# Designing an antibody Fv against ribosomal protein bL21

The target is the bacterial large ribosomal subunit protein bL21: MLAVIATGGKQYLVKNGEVLKIEKLEVVAGDKVNFDKVLLMADDDGSNAKVGTPYLDGVKVEANVVRQGKNRTLRVEKFKRKVRYHKVHGQRQRFTEVKFA

The starting heavy chain (HC) and light chain (LC), each numbered sequentially: VH: EVQLQESGPSLVKPSQTLSLTCSVTGDSITKRNWSWIRKFPGNKLEYMGYIDYKGNTFYHPSLKSRISITRDTSKNQYYLQLNSVTTEDTATYYCASNPLDVWGAGTTVTVSS VL: DIVLTQSPATLSVTPGDSVSLSCRASQSVGKIIHWYQQKSHESPRLLIKYSLFQNSGIPSRFSGSGSGTDFTLSINSVETEDFGMYFCQQAFEKPATFGGGTKLEIK

Co-folded model of the target and the binder:
Amino acid sequence: MLAVIATGGKQYLVKNGEVLKIEKLEVVAGDKVNFDKVLLMADDDGSNAKVGTPYLDGVKVEANVVRQGKNRTLRVEKFKRKVRYHKVHGQRQRFTEVKFA
Amino acid sequence: EVQLQESGPSLVKPSQTLSLTCSVTGDSITKRNWSWIRKFPGNKLEYMGYIDYKGNTFYHPSLKSRISITRDTSKNQYYLQLNSVTTEDTATYYCASNPLDVWGAGTTVTVSS
Amino acid sequence: DIVLTQSPATLSVTPGDSVSLSCRASQSVGKIIHWYQQKSHESPRLLIKYSLFQNSGIPSRFSGSGSGTDFTLSINSVETEDFGMYFCQQAFEKPATFGGGTKLEIK
């Protein structure tokens, strides 16, 4: 099964068994999470797609929380005289990693 | 079948407020999210913002201080208000459903003295 | 904002040719890419949603592929009615952004 979910102000196309980093949720590793903002549901090959307007009523997508984390800021550790123009120090985004059933 | 139609002025003076109406037929505006998009001369598209099915809004950050999107559920209409326009706001303005599968015909607005 | 770069800017082809249009994102957008066609004096028309799903009523010669940062719209055997502008759009994160477009024109 393929699905498009909306969570944390973002959208994700997900499939069964997929592990995915999503916008942080207030959950702990081992929790189950249900996503009820489902924009699309389809078979594994993309067939029989049902599209919400905006969301499919009565449809939920379940996932297990794997961990909480932060994205790594891309940084060149060996500072050459020219490094300052290639990489920008940015804030680390927090994420929740989940596994879909 | 859902249909959308923009209406409003084709000419607005700098520093004035641009006000556009999108009239929706074929479905209730409370059942979908609704967007405003504009196309500049040179084929550049900008997603201006939307109003969701609950009436909550999102605005493009560059427009946030001067944009307003509202709706009137009794008239099945939603609106764009863009304050303090400049010549850089000259564009064709579209209303559209979200996701953007149904679009209005577009209305060209020129900002000029 | 996520920048989408479309290439080529202009693609000149003969009807019957098969073509691929590229859209590259400045960061991963997963598969949350939509493709639009806009012919002269018309509003945009949604072709492909979520990288893969053909919109209702769209001819089967249009297909989409890609994930992450690299996306492709394919047109198998271009017809004369297909000439016009093609735009990609990400809806992965706000604000949604569009690519600069590819003009498909007759050779």

Every structure and change in binding here is predicted, not measured.

## The light chain's second loop and its neighbors

Does the binder gain or lose affinity with LC K49I/F53Y? Framework residue K49 grazes target V51, while F53, in CDR-L2, rests against target L40, A42, G46 and A49.

Prediction: It loses a great deal. The mutant cannot be placed reliably, so its contacts are unknown. Tyrosine's hydroxyl may suit that nonpolar patch poorly, though K49I could also be responsible. The starting design remains the template for further edits.

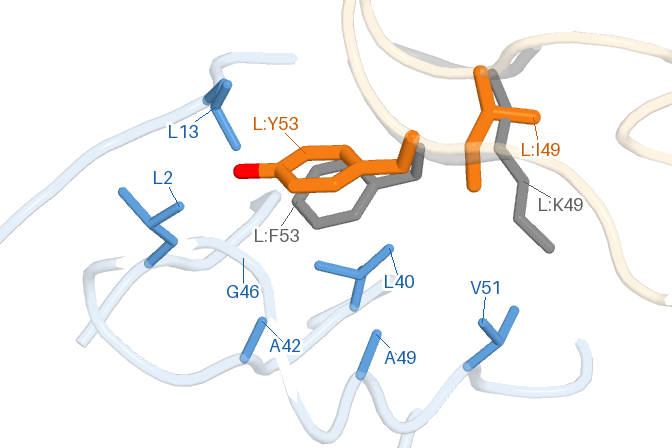
LC K49I/F53Y overlaid on the template's pose near target L40, A49 and V51, with old side chains gray, new ones orange and target residues blue. Only one of the repeated predictions is pictured each time, with dashes for its possible hydrogen bonds; the discussion ignores those that don't recur across predictions.

In what direction, if any, would HC K31Y with LC Y50F/F92V move binding? HC K31 brushes target T53 and P54, and LC Y50 lies against target V4 and L40. LC F92, in CDR-L3, contacts target K10 and Y12, and its backbone hydrogen-bonds to that of Q11.

Prediction: Sharply downward, with no dependable pose. Valine could keep the backbone bond but covers less surface than phenylalanine, one possible cost among these edits.

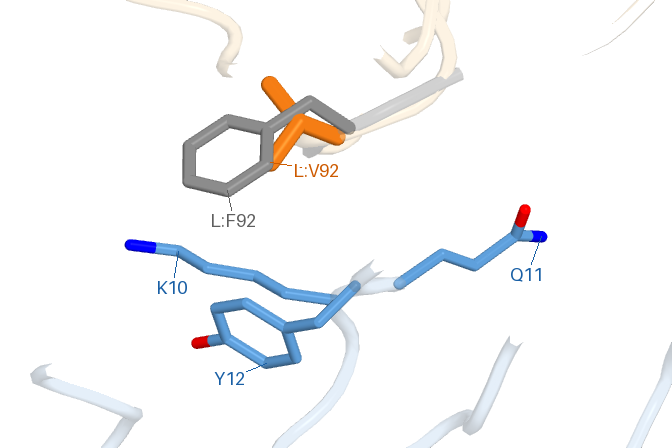
LC F92V overlaid on the template's pose beside target K10, Q11 and Y12.

Is binding impaired by LC K31R/F53Y? K31, in CDR-L1, leans on target L13, and F53 covers the patch around target L40.

Prediction: Yes, severely, and the binding mode is uncertain. K31R preserves the charge, and F53Y has now appeared in two weakened mutants, so suspicion falls on the hydroxyl without proving the case.

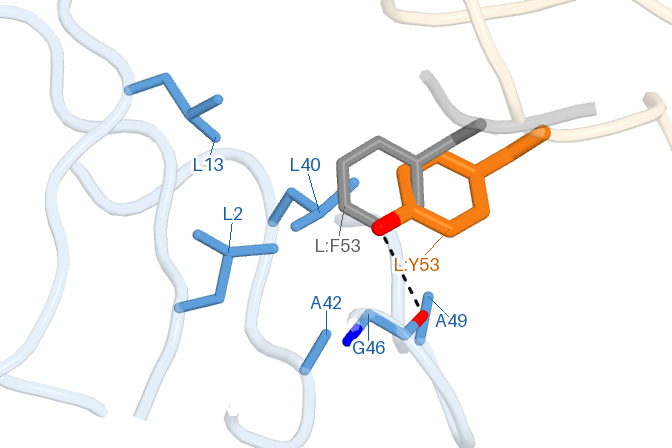
LC F53Y near target L40, A42, G46 and A49.

After HC N33D with LC F53I/E93G, does the binder hold the target more or less avidly? HC N33 contacts target P54, LC F53 sits on the L40 patch, and LC E93 forms a salt bridge with target K10.

Prediction: Far less avidly, it seems, and no convincing complex emerges. Glycine cannot make the salt bridge, and aspartate brings charge near a nonpolar proline. Either could matter, so this says little about isoleucine itself.

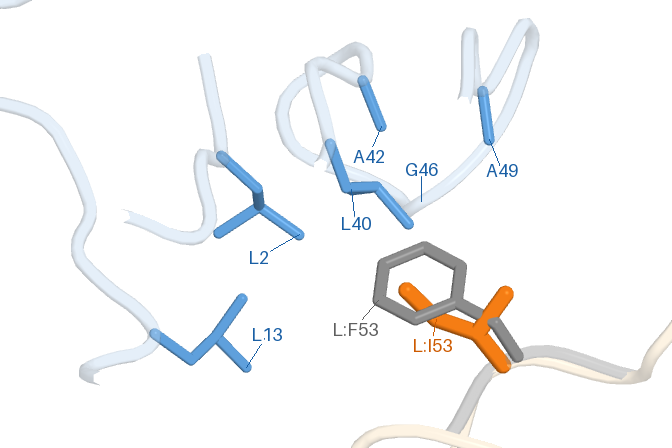
LC F53I overlaid on the template's pose near target L40, G46 and A49.

## The third light loop and the heavy chain's contacts

Does LC F53L/F92G damage the interface? These phenylalanines cover separate sites, F53 around target L40 and F92 against target K10 and Y12.

Prediction: Yes, binding likely suffers badly, leaving no trustworthy pose. Leucine is still hydrophobic, but glycine removes a whole side chain and may loosen the backbone that pairs with target Q11.

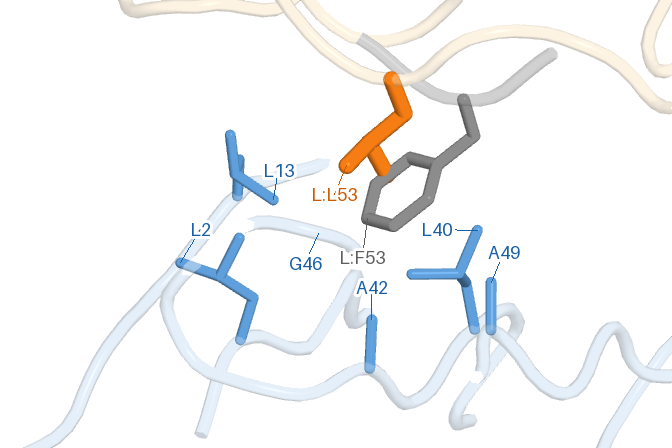
LC F53L near target L40, A42, G46 and A49.

Does HC R32N/N33Y with LC F92Q leave binding unchanged? In CDR-H1, R32 meets target T53 and N33 meets target P54. LC F92 lies along target K10 and Y12.

Prediction: No, binding goes far down, and the docking is unresolved. Polar glutamine may be a poor substitute for an aromatic ring. Valine, glycine and glutamine at LC 92 all accompany large losses, though always alongside other edits.

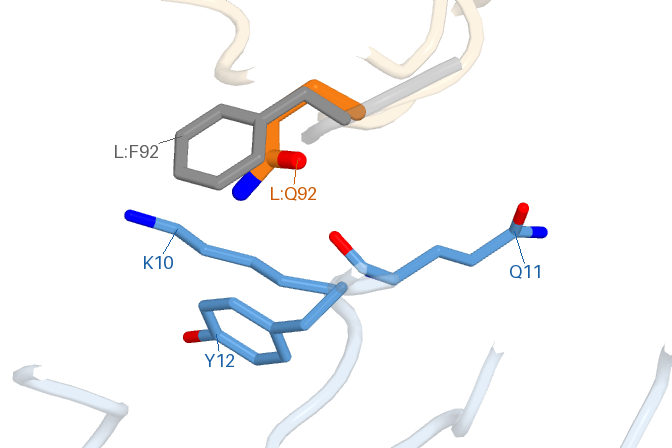
LC F92Q beside target K10, Q11 and Y12.

Is affinity gained or lost with HC R32H/Y53F and LC E93R? HC R32 touches target T53, HC Y53 in CDR-H2 lies against target P54 and Y55, and LC E93 pairs with target K10.

Prediction: Much is lost, and the model settles on no clear arrangement. Arginine would turn attraction to K10 into repulsion, a plausible cause, although the HC edits may contribute.

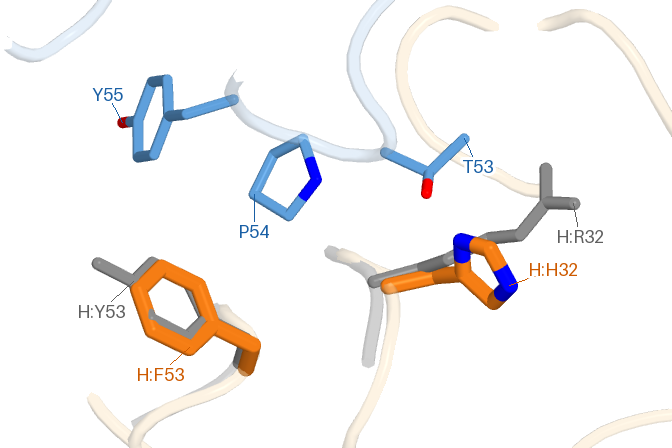
HC R32H/Y53F overlaid on the template's pose near target T53, P54 and Y55.

## Around target L2 and L40

Which way, if any, would LC L52F/F53I move binding? L52 only skims target L13, while its neighbor F53 spans target L40, A42, G46 and A49.

Prediction: Upward. F52 reaches target L2, and I53 keeps L40 and G46 while giving up the alanines. The new ring probably buries extra hydrophobic surface, though neither edit is tested alone. Isoleucine is evidently acceptable at 53 in this setting, and the mutant becomes the template.

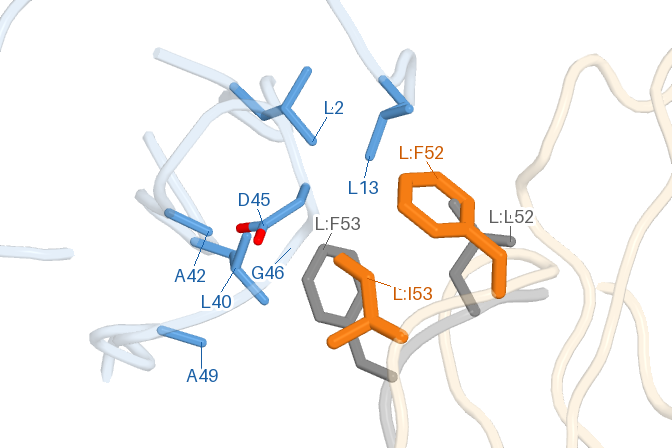
LC L52F/F53I near target L2, L13, L40 and G46.

Is binding impaired by HC Y53N with LC F52I? In the new template, HC Y53 rests on target P54 and LC F52 on target L2.

Prediction: Yes, greatly. HC N53 still meets P54, but LC I52 hardly reaches L2, and LC I53 loses target G46. Both edits replace a ring with something smaller, which probably thins the packing.

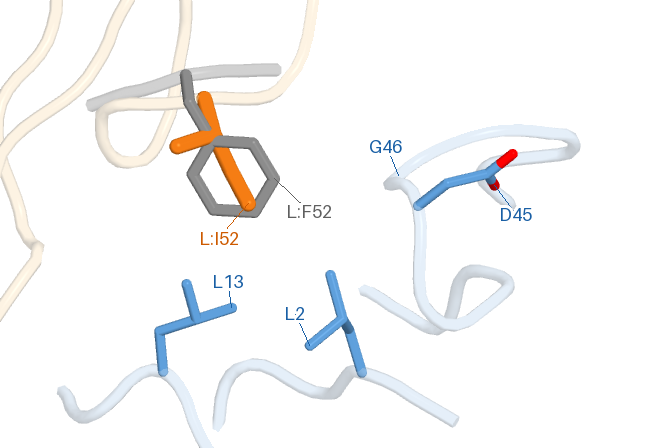
LC F52I near target L2, L13, D45 and G46.

After HC R32H/Y53W with LC F52W, does the binder bind more or less avidly? The outgoing residues contact target T53, P54 and L2, respectively.

Prediction: Less avidly, it seems. Those contacts all persist, and LC W52 adds target D45 and G46, but LC I53 loses G46. Tryptophan may crowd its neighbor, though the HC edits cloud the explanation. Touching more of the target need not mean fitting it better.

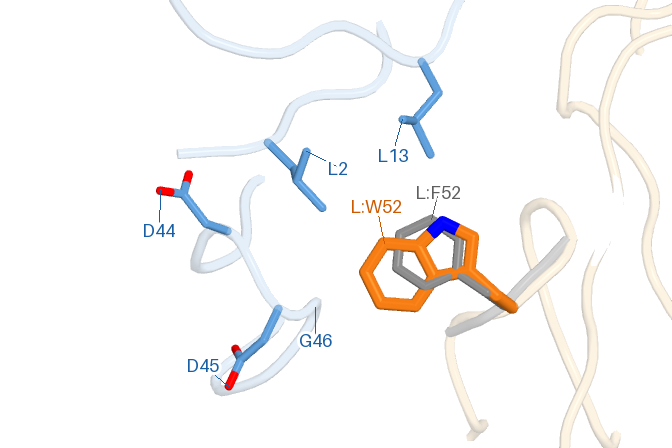
LC F52W near target L2, D44, D45 and G46.

## The first light loop and the Q11–L13 strand

Does LC I32M damage the interface? I32 lies along target strand residues Q11, Y12 and L13.

Prediction: Yes, binding likely suffers heavily. Methionine touches the same residues, so the contacts do not explain this loss from a single edit. Perhaps compact, branched isoleucine fits the strand better than a longer, more flexible chain.

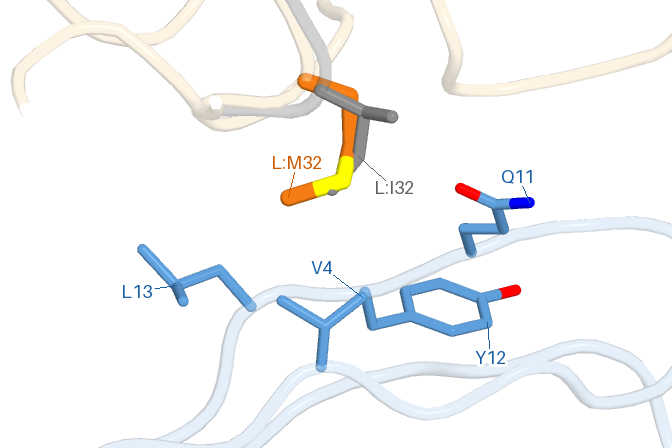
LC I32M beside target V4, Q11, Y12 and L13.

Does LC G30N leave binding unchanged? G30, also in CDR-L1, makes no lasting contact with the target.

Prediction: No, binding goes up. N30 settles against target Y12 and hydrogen-bonds to the backbone of L13. A small polar side chain likely suits this spot because it can satisfy an exposed backbone group on the strand. G30N joins the template.

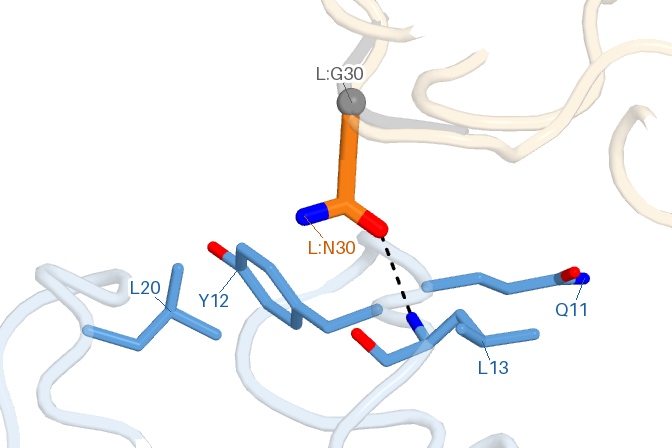
LC G30N near target Q11, Y12, L13 and L20.

## The edges of the interface

Does the binder gain or lose affinity with HC I29V and LC N55D/A91S? Neither HC I29 nor LC N55 consistently touches the target, and LC A91 just brushes target Q11.

Prediction: Neither; affinity is about the same. V29 and D55 stay out of contact, while S91 hydrogen-bonds to Q11. That bond may merely repay the cost of pulling polar groups from water. The template stays as it is.

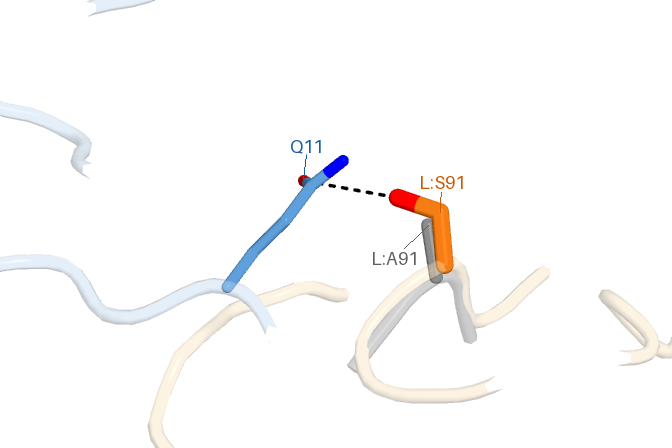
LC A91S beside target Q11.

In what direction, if any, would HC K31R move binding? K31 makes only glancing contact with target T53 and P54.

Prediction: No real direction; it stays put. Arginine has the same charge and the same light touch, so probably little changes for the target. The edit is not kept.

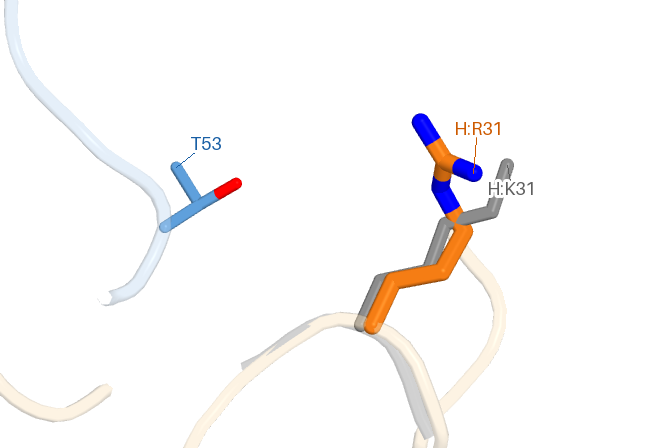
HC K31R near target T53.

Is binding impaired by HC N98E with LC K94R/A96S? HC N98, in CDR-H3, and LC A96 have no persistent target contacts, and LC K94 grazes target G9.

Prediction: Not at all; it's enhanced. R94 still only grazes G9, and E98 and S96 remain out of contact, so the contacts do not explain the gain. An effect on loop shape or overall charge is possible. All three edits are kept.

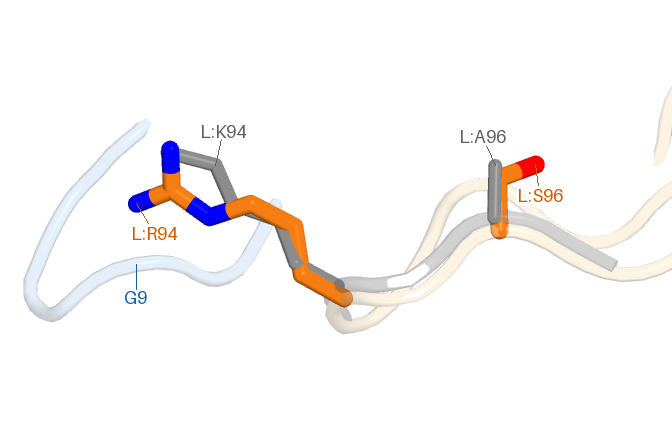
LC K94R/A96S near target G9.

## What bL21 wants from a binder

The best design carries HC N98E and LC G30N/L52F/F53I/K94R/A96S. It has a confidently modelled interface and is predicted to bind far better than the start.

Its sequence: VH: EVQLQESGPSLVKPSQTLSLTCSVTGDSITKRNWSWIRKFPGNKLEYMGYIDYKGNTFYHPSLKSRISITRDTSKNQYYLQLNSVTTEDTATYYCASEPLDVWGAGTTVTVSS VL: DIVLTQSPATLSVTPGDSVSLSCRASQSVNKIIHWYQQKSHESPRLLIKYSFIQNSGIPSRFSGSGSGTDFTLSINSVETEDFGMYFCQQAFERPSTFGGGTKLEIK

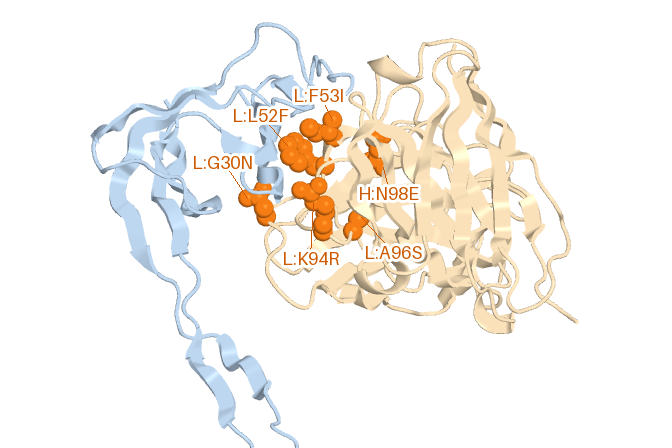
The whole final complex, with the target pale blue, the binder pale orange and side chains that differ from the start as orange spheres.

The predictions favor a light chain that follows target K10 through L13. The clearest preferences, each from a single edit, are polar N30 for the L13 backbone and branched I32 along the strand. They also favor keeping aromatic LC F92 against target Y12 and acidic LC E93 opposite target K10, though that evidence comes from combined edits.

On the hydrophobic surface around target L2, V4, L13 and L40, the favored set is LC Y50, F52 and I53, with K31 also resting on L13. HC R32, N33 and Y53 cover target T53 through Y55.

The predictions argue against methionine at LC 32. More tentatively, they discourage tyrosine at LC 53, isoleucine or tryptophan at LC 52, removing the ring at LC 92, and losing the negative charge that faces target K10.